Fitting an antibody to the loops of an abalone lectin domain

A site built mostly from loops, with acidic side chains in one region and prolines and aromatic rings in another, asks a binder to satisfy charges and cover nonpolar surface at once. The target here was C-type lectin domain family 4 member E-like from Haliotis rufescens, possibly a single domain of the protein, and the binder was an antibody Fv.

Target: MCYKKHTDPKLWTDAKTACSAVGSYLVIINSAERNQFMYNIAADIGPFWTSGNVMGSSWRWGDNSSIAEPTFWSPGEPNDHLTEKCLTFWDLSLPNSWHAGDCYYHPMAYVCEISM

Starting design: VH: EVQLVESGGGLIQPGGSLRLSCAASGLTISDYRMSWVRQAPGKGLEWVSVLFPKGPTGYAGSVKGRFTISRDNSKNTLYLQMNSLRAEDTAVYYCARSLSGIIFDVWGQGTTVTVSS VL: DIQMTQSPSSLSASVGDRVTITCRASQSIFYFLNWYQQKPGKAPKLLIYAAKILESGVPSRFSGSGSGTDFTLTISSLQPEDFATYYCQQDFVRLGSTFGPGTKVDIK

The predicted pose of the binder on its target:
């Protein structure tokens, strides 16, 4: 896996489109090992968008796979009411945990991934 | 058309209790992060507390353990229960809404709390 | 707690002047910085969020810049209605937000 950090903040939908435009996708964090690696990225660029979302009826990654254990939600998360339906890596109080963020109002840094 | 109206302020003795209300119209408060922000006379703004739609809650260190934020969805009203009041709690108390983050895009007019002997 | 400071505490300037107000955080808050304007006797009004995004209806003479620990609010050409106190606010800590102490701007 190759990862590309983007510090130019974008709304989640725009970040997803930006990754797709170069043949990549917003990062999938489907293991404890991947989650620990994302901490190093977050320490450099702050909180960032992932592909995780609950646009449908359940939380899924960008490849439509279910977000299953192990999960790293901050206490009280996901707080996915209304428009807070997009998974942010780095809860503001727990740097290697997850938060439901507003997909349409709050821009964030983002990480694209691609298979090599 | 979106409006937040605070009430319940007044004069209270130290050690007393008071409950502030924030009635909302043009928005459903359970959809948003709702906060209390206060301003002591001649001083700056101080964030006091936040309530998220599905929890959690947050409190400034200066009020933690003494103040409780809550809401009644049937009345579309946010509350701040203030116990063990101190002179430094004297302020105008604002109710505020956040669409995202803790970014306050709608504010009420404020209600004044005065804590003195 | 993330401490926020502002400089200067107050200033006086003439109509048409370029005004710059700075805000500093005690640790990196990346771009999670908002600016508010408050006129006497009124509630605060959101000007800028995410360090540089202008809220709807805010005049284009207002702009924000910075990231990390150092942030700037600029008024490119001061107008009489810009007499107010300006506050920065970090929302990096969602259960522990803090405001700066404010900068009072007086028009000469």
């Amino acid at each position: 896996m190759c990862y590309k950090k983007h510090t130019d903040p974008k709304l989640w939908t725009d970040a997803k489109t930006a990754c797709s435009a170069v043949g990549s996708y917003l990062v999938i964090i489907n293991s404890a090992e991947r989650n620990q690696f994302m901490y190093n990225i977050a320490a450099d660029i702050g909180p960032f968008w992932t592909s995780g979302n609950v646009m449908g009826s359940s939380w899924r990654w960008g490849d439509n796979s279910s977000i299953a254990e192990p999960t790293f939600w901050s206490p009280g998360e996901p707080n996915d009411h209304l428009t807070e339906k997009c998974l942010t890596f780095w809860d503001l109080s727990l740097p290697n945990s997850w938060h439901a963020g507003d997909c349409y109002y709050h821009p964030m840094a983002y990480v694209c991934e691609i298979s090599m | 058309e979106v409006q937040l109206v605070e009430s319940g302020g007044g004069l209270i003795q130290p050690g007393g209790s008071l409950r502030l209300s924030c009635a909302a119209s043009g928005l459903t408060i359970s959809d948003y992060r709702m906060s209390w922000v206060r301003q002591a006379p001649g001083k700056g703004l101080e964030w006091v507390s936040v309530l998220f739609p599905k929890g959690p809650t947050g409190y400034a260190g200066s009020v933690k353990g003494r103040f409780t934020i809550s809401r009644d969805n049937s009345k579309n009203t946010l509350y701040l229960q203030m116990n063990s009041l101190r002179a430094e709690d004297t302020a105008v108390y604002y109710c505020a809404r956040s669409l995202s983050g803790i970014i306050f895009d709608v504010w009420g007019q404020g209600t004044t709390v005065t804590v003195s002997s | 707690d993330i401490q926020m400071t502002q400089s200067p505490s107050s200033l006086s300037a003439s109509v048409g002047d370029r005004v710059t107000i700075t805000c500093r955080a005690s640790q990196s808050i990346f771009y999670f910085l908002n600016w508010y304007q408050q006129k006497p006797g009124k509630a605060p009004k959101l000007l800028i969020y995410a360090a540089k995004i202008l809220e709807s209806g805010v005049p284009s003479r207002f702009s924000g810049s910075g990231s990390g620990t150092d942030f700037t609010l600029t008024i490119s050409s001061l107008q009489p209605e810009d007499f107010a106190t300006y506050y920065c606010q970090q929302d990096f800590v969602r259960l522990g937000s803090t405001f700066g102490p404010g900068t009072k701007v007086d028009i000469k």

Residues are numbered sequentially along each chain; antibody residues are marked VH or VL, and unmarked ones belong to the target. All structures and outcomes were computed, with shifts in binding inferred from how a model rated each predicted interface. Each mutant was made from, and compared with, the best design so far, called the reference.

The first change was VL F30Y, in CDR-L1, where phenylalanine rested against I45 and G46. The mutant ranked about level with the reference and was not kept. Tyrosine preserved that packing and hydrogen-bonded to the A43 backbone, but VL I53 lost contact with P107. The hydroxyl seemed to be tolerated without adding much.

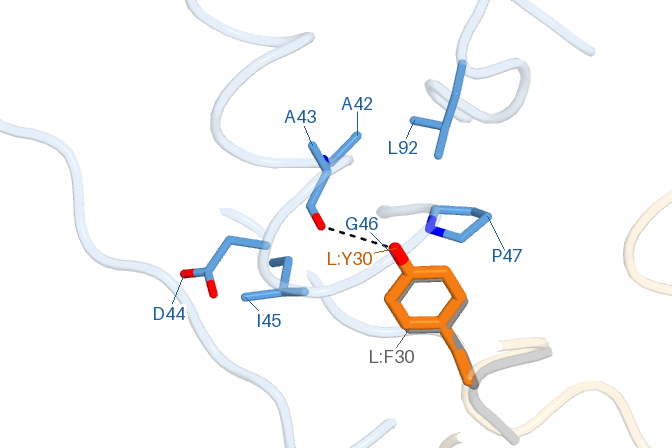
VL F30Y near A43, I45 and G46, with the old side chain gray, the new one orange and target residues blue. Throughout, dashed lines are the polar contacts of just the one model drawn; the discussion ignores those that don't recur across predictions.

VL E55Y replaced a CDR-L2 glutamate that only grazed Y105. It was predicted to impair binding. The tyrosine found no stable partner on the target, and so marginal a contact does not explain the decline.

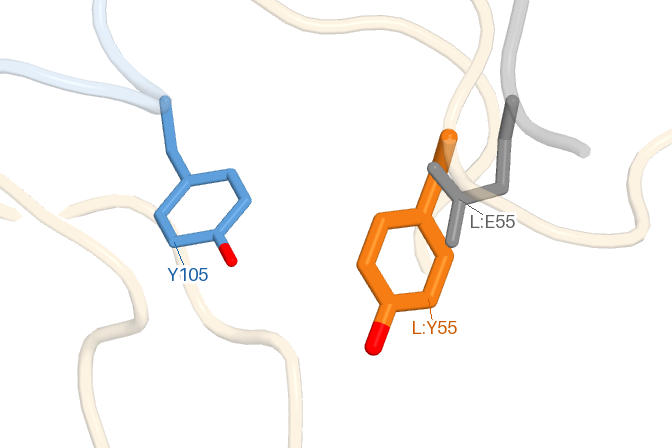
VL E55Y and target Y105.

VL F30R put a flexible, charged side chain in place of the ring on I45 and G46. This mutant ranked far lower, and the model could not place it reliably. Arginine probably made a poor cover for this nonpolar patch.

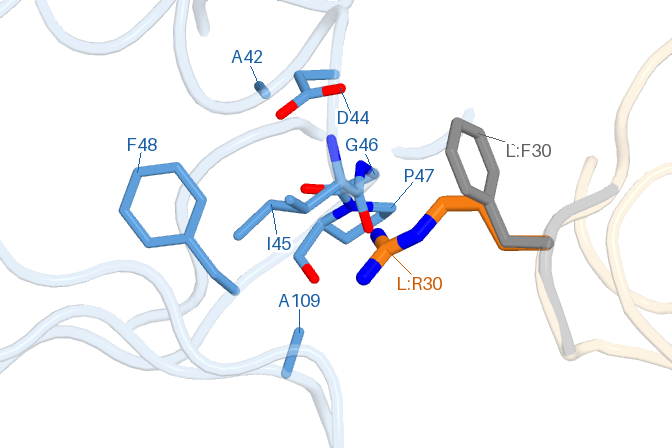
VL F30R laid onto the reference pose, near D44, I45, G46 and P47.

In VL Y31E+Y49N, two rings gave way to smaller polar groups. VL Y31 had packed against P9 and M108 and hydrogen-bonded to the A109 backbone, while framework residue VL Y49 lay against Y105. The pair ranked lower. VL E31 retained only P9, and VL N49 merely brushed Y105 and P107. New contacts, from VH R33 to E77, VH K54 to G76 and VH I103 to H106, evidently did not compensate, though neither change could be blamed individually.

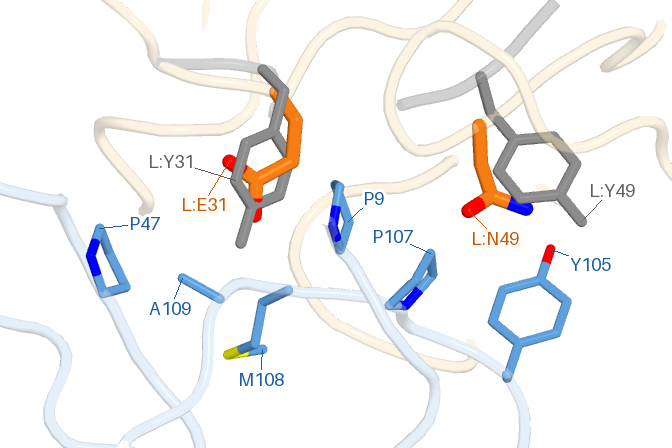
VL Y31E+Y49N near P9, Y105, P107 and M108.

VH F52I+VL F92G removed a CDR-H2 ring touching N79 and a CDR-L3 ring touching P47 and L92. Predicted binding was greatly impaired, and no dependable pose emerged. Lost packing at either position, or the added flexibility of glycine, could have been responsible.

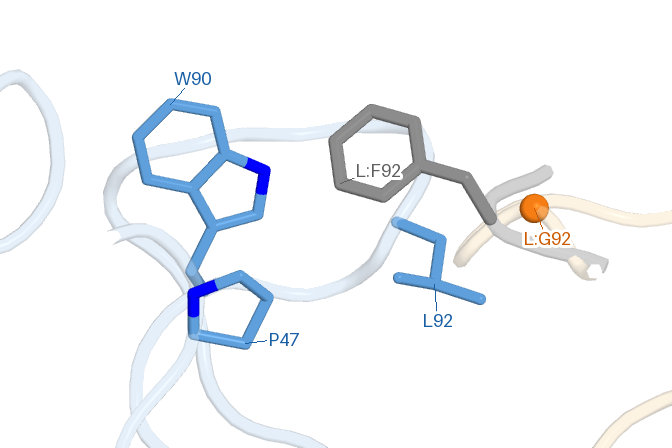
VL F92G laid onto the reference pose, near P47, W90 and L92.

VL F30L exchanged the ring against I45 and G46 for a branched aliphatic group. The ranking fell steeply, and the binding geometry became uncertain. Since leucine is also nonpolar, the result suggested that this patch needed the breadth of a flat ring.

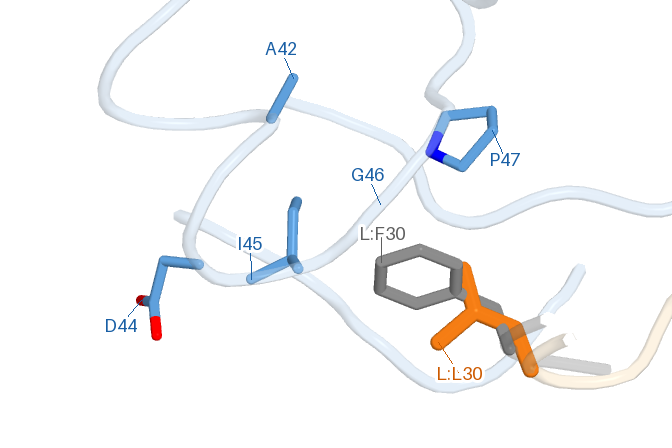
VL F30L near I45, G46 and P47.

VH R33K+L99P altered the CDR-H1 arginine that formed a salt bridge with E84 and the CDR-H3 leucine that packed against Y105. The mutant ranked higher and became the reference. Lysine kept the salt bridge and proline kept the packing, while VH S100 lost its hydrogen bond to H106. These contacts did not account for the gain. Proline may have stiffened the loop usefully, but neither change was tested alone.

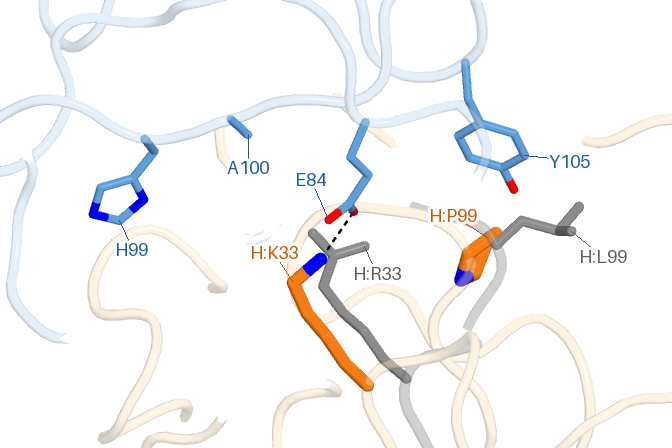
VH R33K+L99P near E84 and Y105.

VH P56Q changed a CDR-H2 proline that made only glancing contact with P75. Predicted binding was essentially unchanged, so the reference stood. Glutamine skimmed P75 and G76, and VL A50 lost contact with P107. This position appeared too peripheral for the exchange to matter.

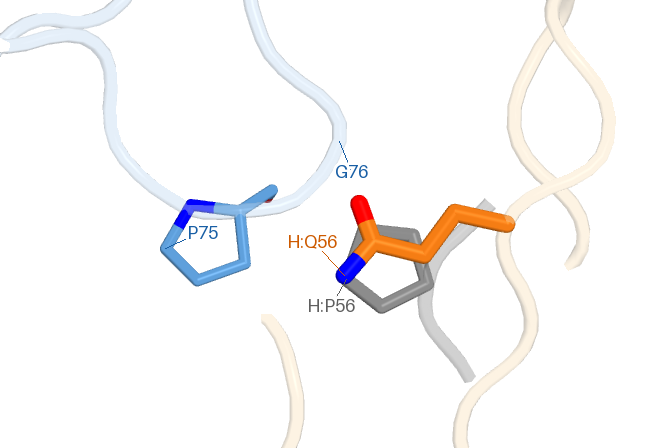
VH P56Q near P75 and G76.

VL F32Y added a hydroxyl to a CDR-L1 ring nestled among P47, W90, H106 and M108. It ranked lower. Tyrosine lost M108 while keeping the other neighbors, and made no new hydrogen bond to the target. A polar tip was probably awkward in such enclosed, largely nonpolar surroundings.

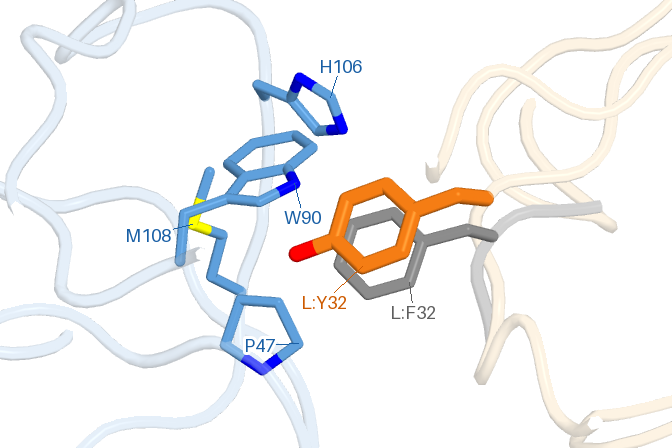
VL F32Y among P47, W90, H106 and M108.

VL F30L was then made in the updated reference, where phenylalanine still covered I45 and G46. Once more the mutant ranked far lower and lacked a reliable pose. The apparent need for a ring had persisted through the VH changes.

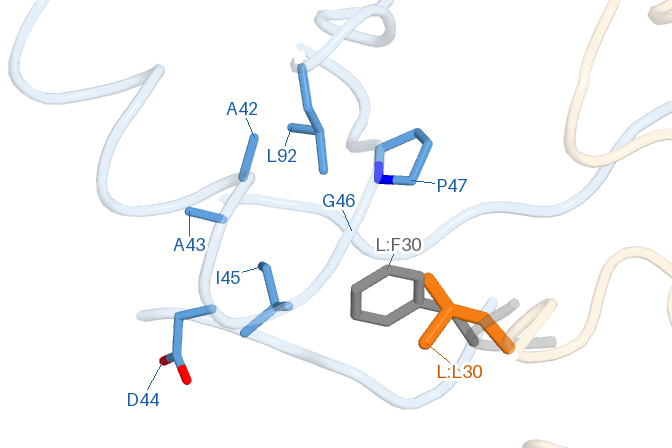
VL F30L beside I45, G46 and P47.

VH D105S+VL F30Y combined a change to a CDR-H3 aspartate that scarcely reached Y105 with tyrosine at the I45 and G46 patch. The ranking hardly moved, and neither change was retained. Serine stayed marginal, while VL Y30 hydrogen-bonded to the A43 backbone and packed against A43, I45, G46 and L92. Again, extra contacts at this edge brought no clear benefit.

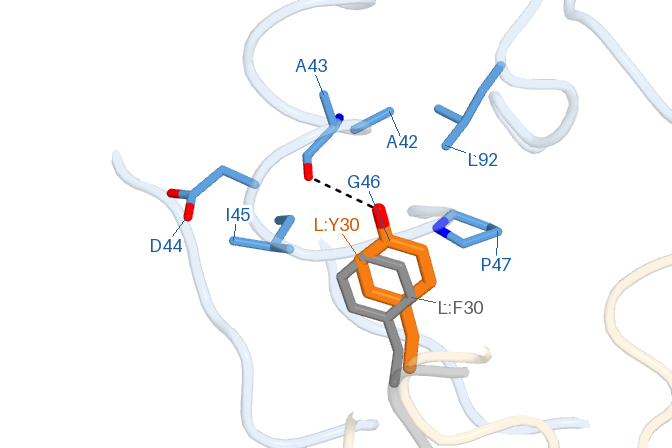
VL F30Y near A43, I45, G46 and L92.

VL F92W enlarged a ring that packed against P47 and L92, at a residue whose backbone hydrogen-bonded to W90. The change was predicted to impair binding. Tryptophan kept the packing but lost the hydrogen bond, perhaps because its bulk displaced the loop.

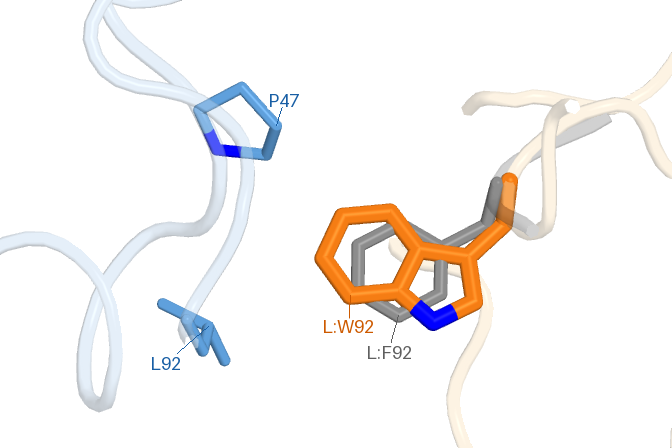
VL F92W near P47 and L92.

VH G101L introduced a side chain at a CDR-H3 glycine that had no consistent contact with the target. This mutant ranked higher and was carried forward. Leucine packed against W90 and H106, and VL A50 gained contact with H106, although VL F92 lost L92. The likely benefit was that a nonpolar group now filled unused space beside the target's rings.

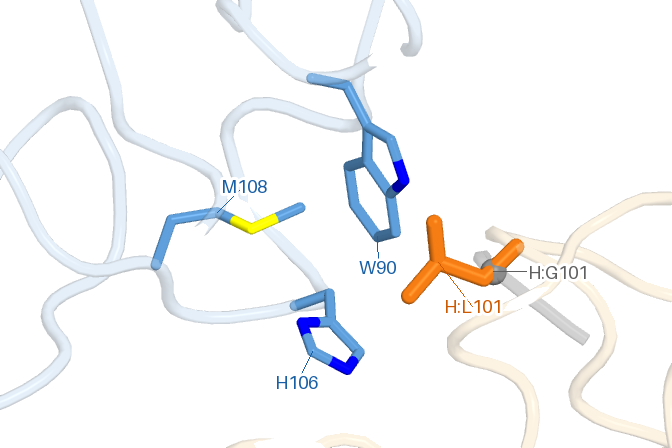
VH G101L near W90, H106 and M108.

VH K54Y replaced a CDR-H2 lysine that formed a salt bridge with D80, hydrogen-bonded to the P78 backbone and lay against N79 and H81. Predicted binding deteriorated sharply. Tyrosine kept the packing and hydrogen-bonded to N79, but the links to D80 and P78 disappeared. Elsewhere, VL Y31 gained a hydrogen bond to the P47 backbone and VL A50 lost H106. Either the missing charge or the added bulk could have been at fault.

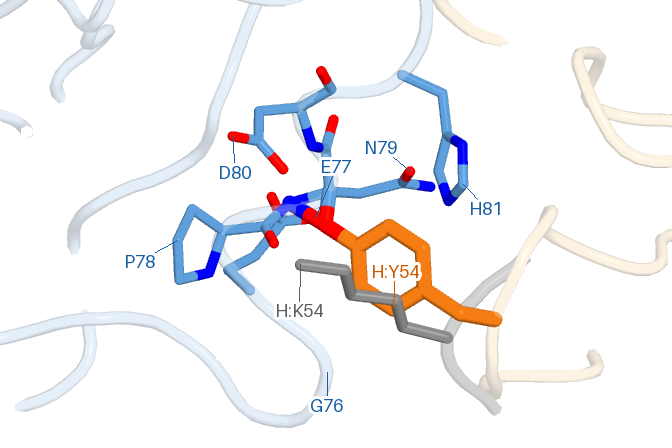
VH K54Y near P78, N79, D80 and H81.

VH K54T substituted a small polar residue for the same lysine and its links to the P78–H81 stretch. It ranked about the same, and lysine was retained. Threonine touched N79 and hydrogen-bonded to the G76 backbone, with no salt bridge. The charge therefore seemed replaceable, making a poorly fitting ring the likelier explanation for the tyrosine result.

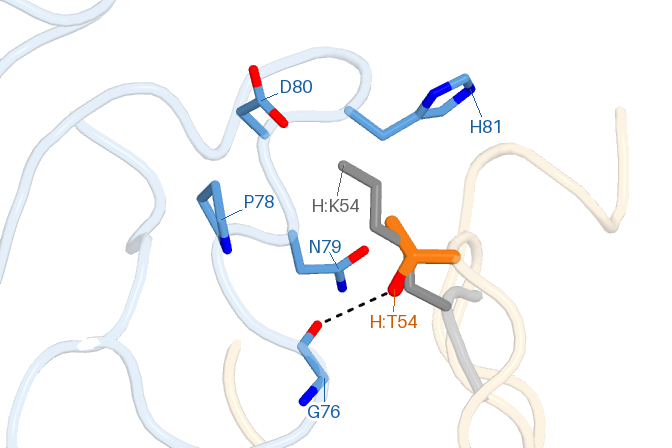
VH K54T near G76, N79 and D80.

VL Y31N shortened the tyrosine that now packed against P9, H106 and M108 and hydrogen-bonded to the A109 backbone. The change was predicted to improve binding and was kept. Asparagine gave up those contacts for a hydrogen bond to the P107 backbone, and VH I103 came to rest against Y105. A compact amide may have let the neighboring loops settle better. The ring was thus dispensable, so the decline with VL Y31E+Y49N more probably arose from the glutamate or from losing VL Y49.

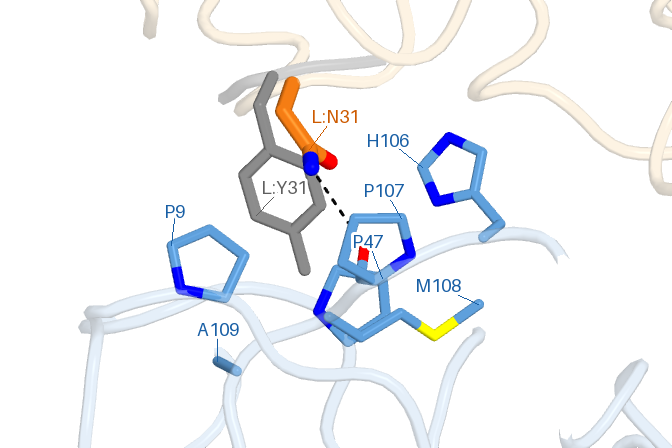
VL Y31N near P9, P107, M108 and A109.

This was the best design overall. Carrying VH R33K+L99P+G101L and VL Y31N, it ranked far higher than the start and had a confidently predicted interface.

Final design: VH: EVQLVESGGGLIQPGGSLRLSCAASGLTISDYKMSWVRQAPGKGLEWVSVLFPKGPTGYAGSVKGRFTISRDNSKNTLYLQMNSLRAEDTAVYYCARSPSLIIFDVWGQGTTVTVSS VL: DIQMTQSPSSLSASVGDRVTITCRASQSIFNFLNWYQQKPGKAPKLLIYAAKILESGVPSRFSGSGSGTDFTLTISSLQPEDFATYYCQQDFVRLGSTFGPGTKVDIK

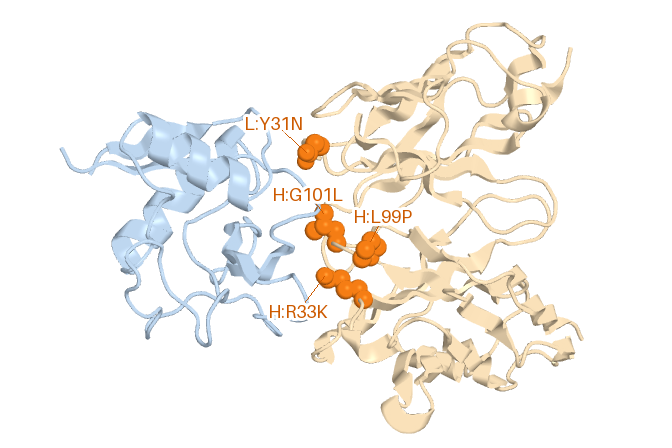
The final complex, with the target pale blue, the antibody pale orange and side chains that differ from the start as orange spheres.

The predictions favored nonpolar cover across I45–P47, W90 and Y105–M108. That meant an aromatic ring at VL 30, phenylalanine at VL 32 and VL 92, and leucine at VH 101, with a small amide at VL 31 to meet the P107 backbone. VH P99 and VL Y49 against Y105, VH F52 against N79 and VH K33 opposite E84 also belonged to the favored interface, though their separate contributions were untested, as was that of VL R94 opposite E77. Beside N79 and D80, either lysine or threonine served at VH 54. The predictions disfavored leucine or arginine at VL 30, a hydroxyl on the VL 32 ring, tryptophan at VL 92, and tyrosine at VH 54 or VL 55.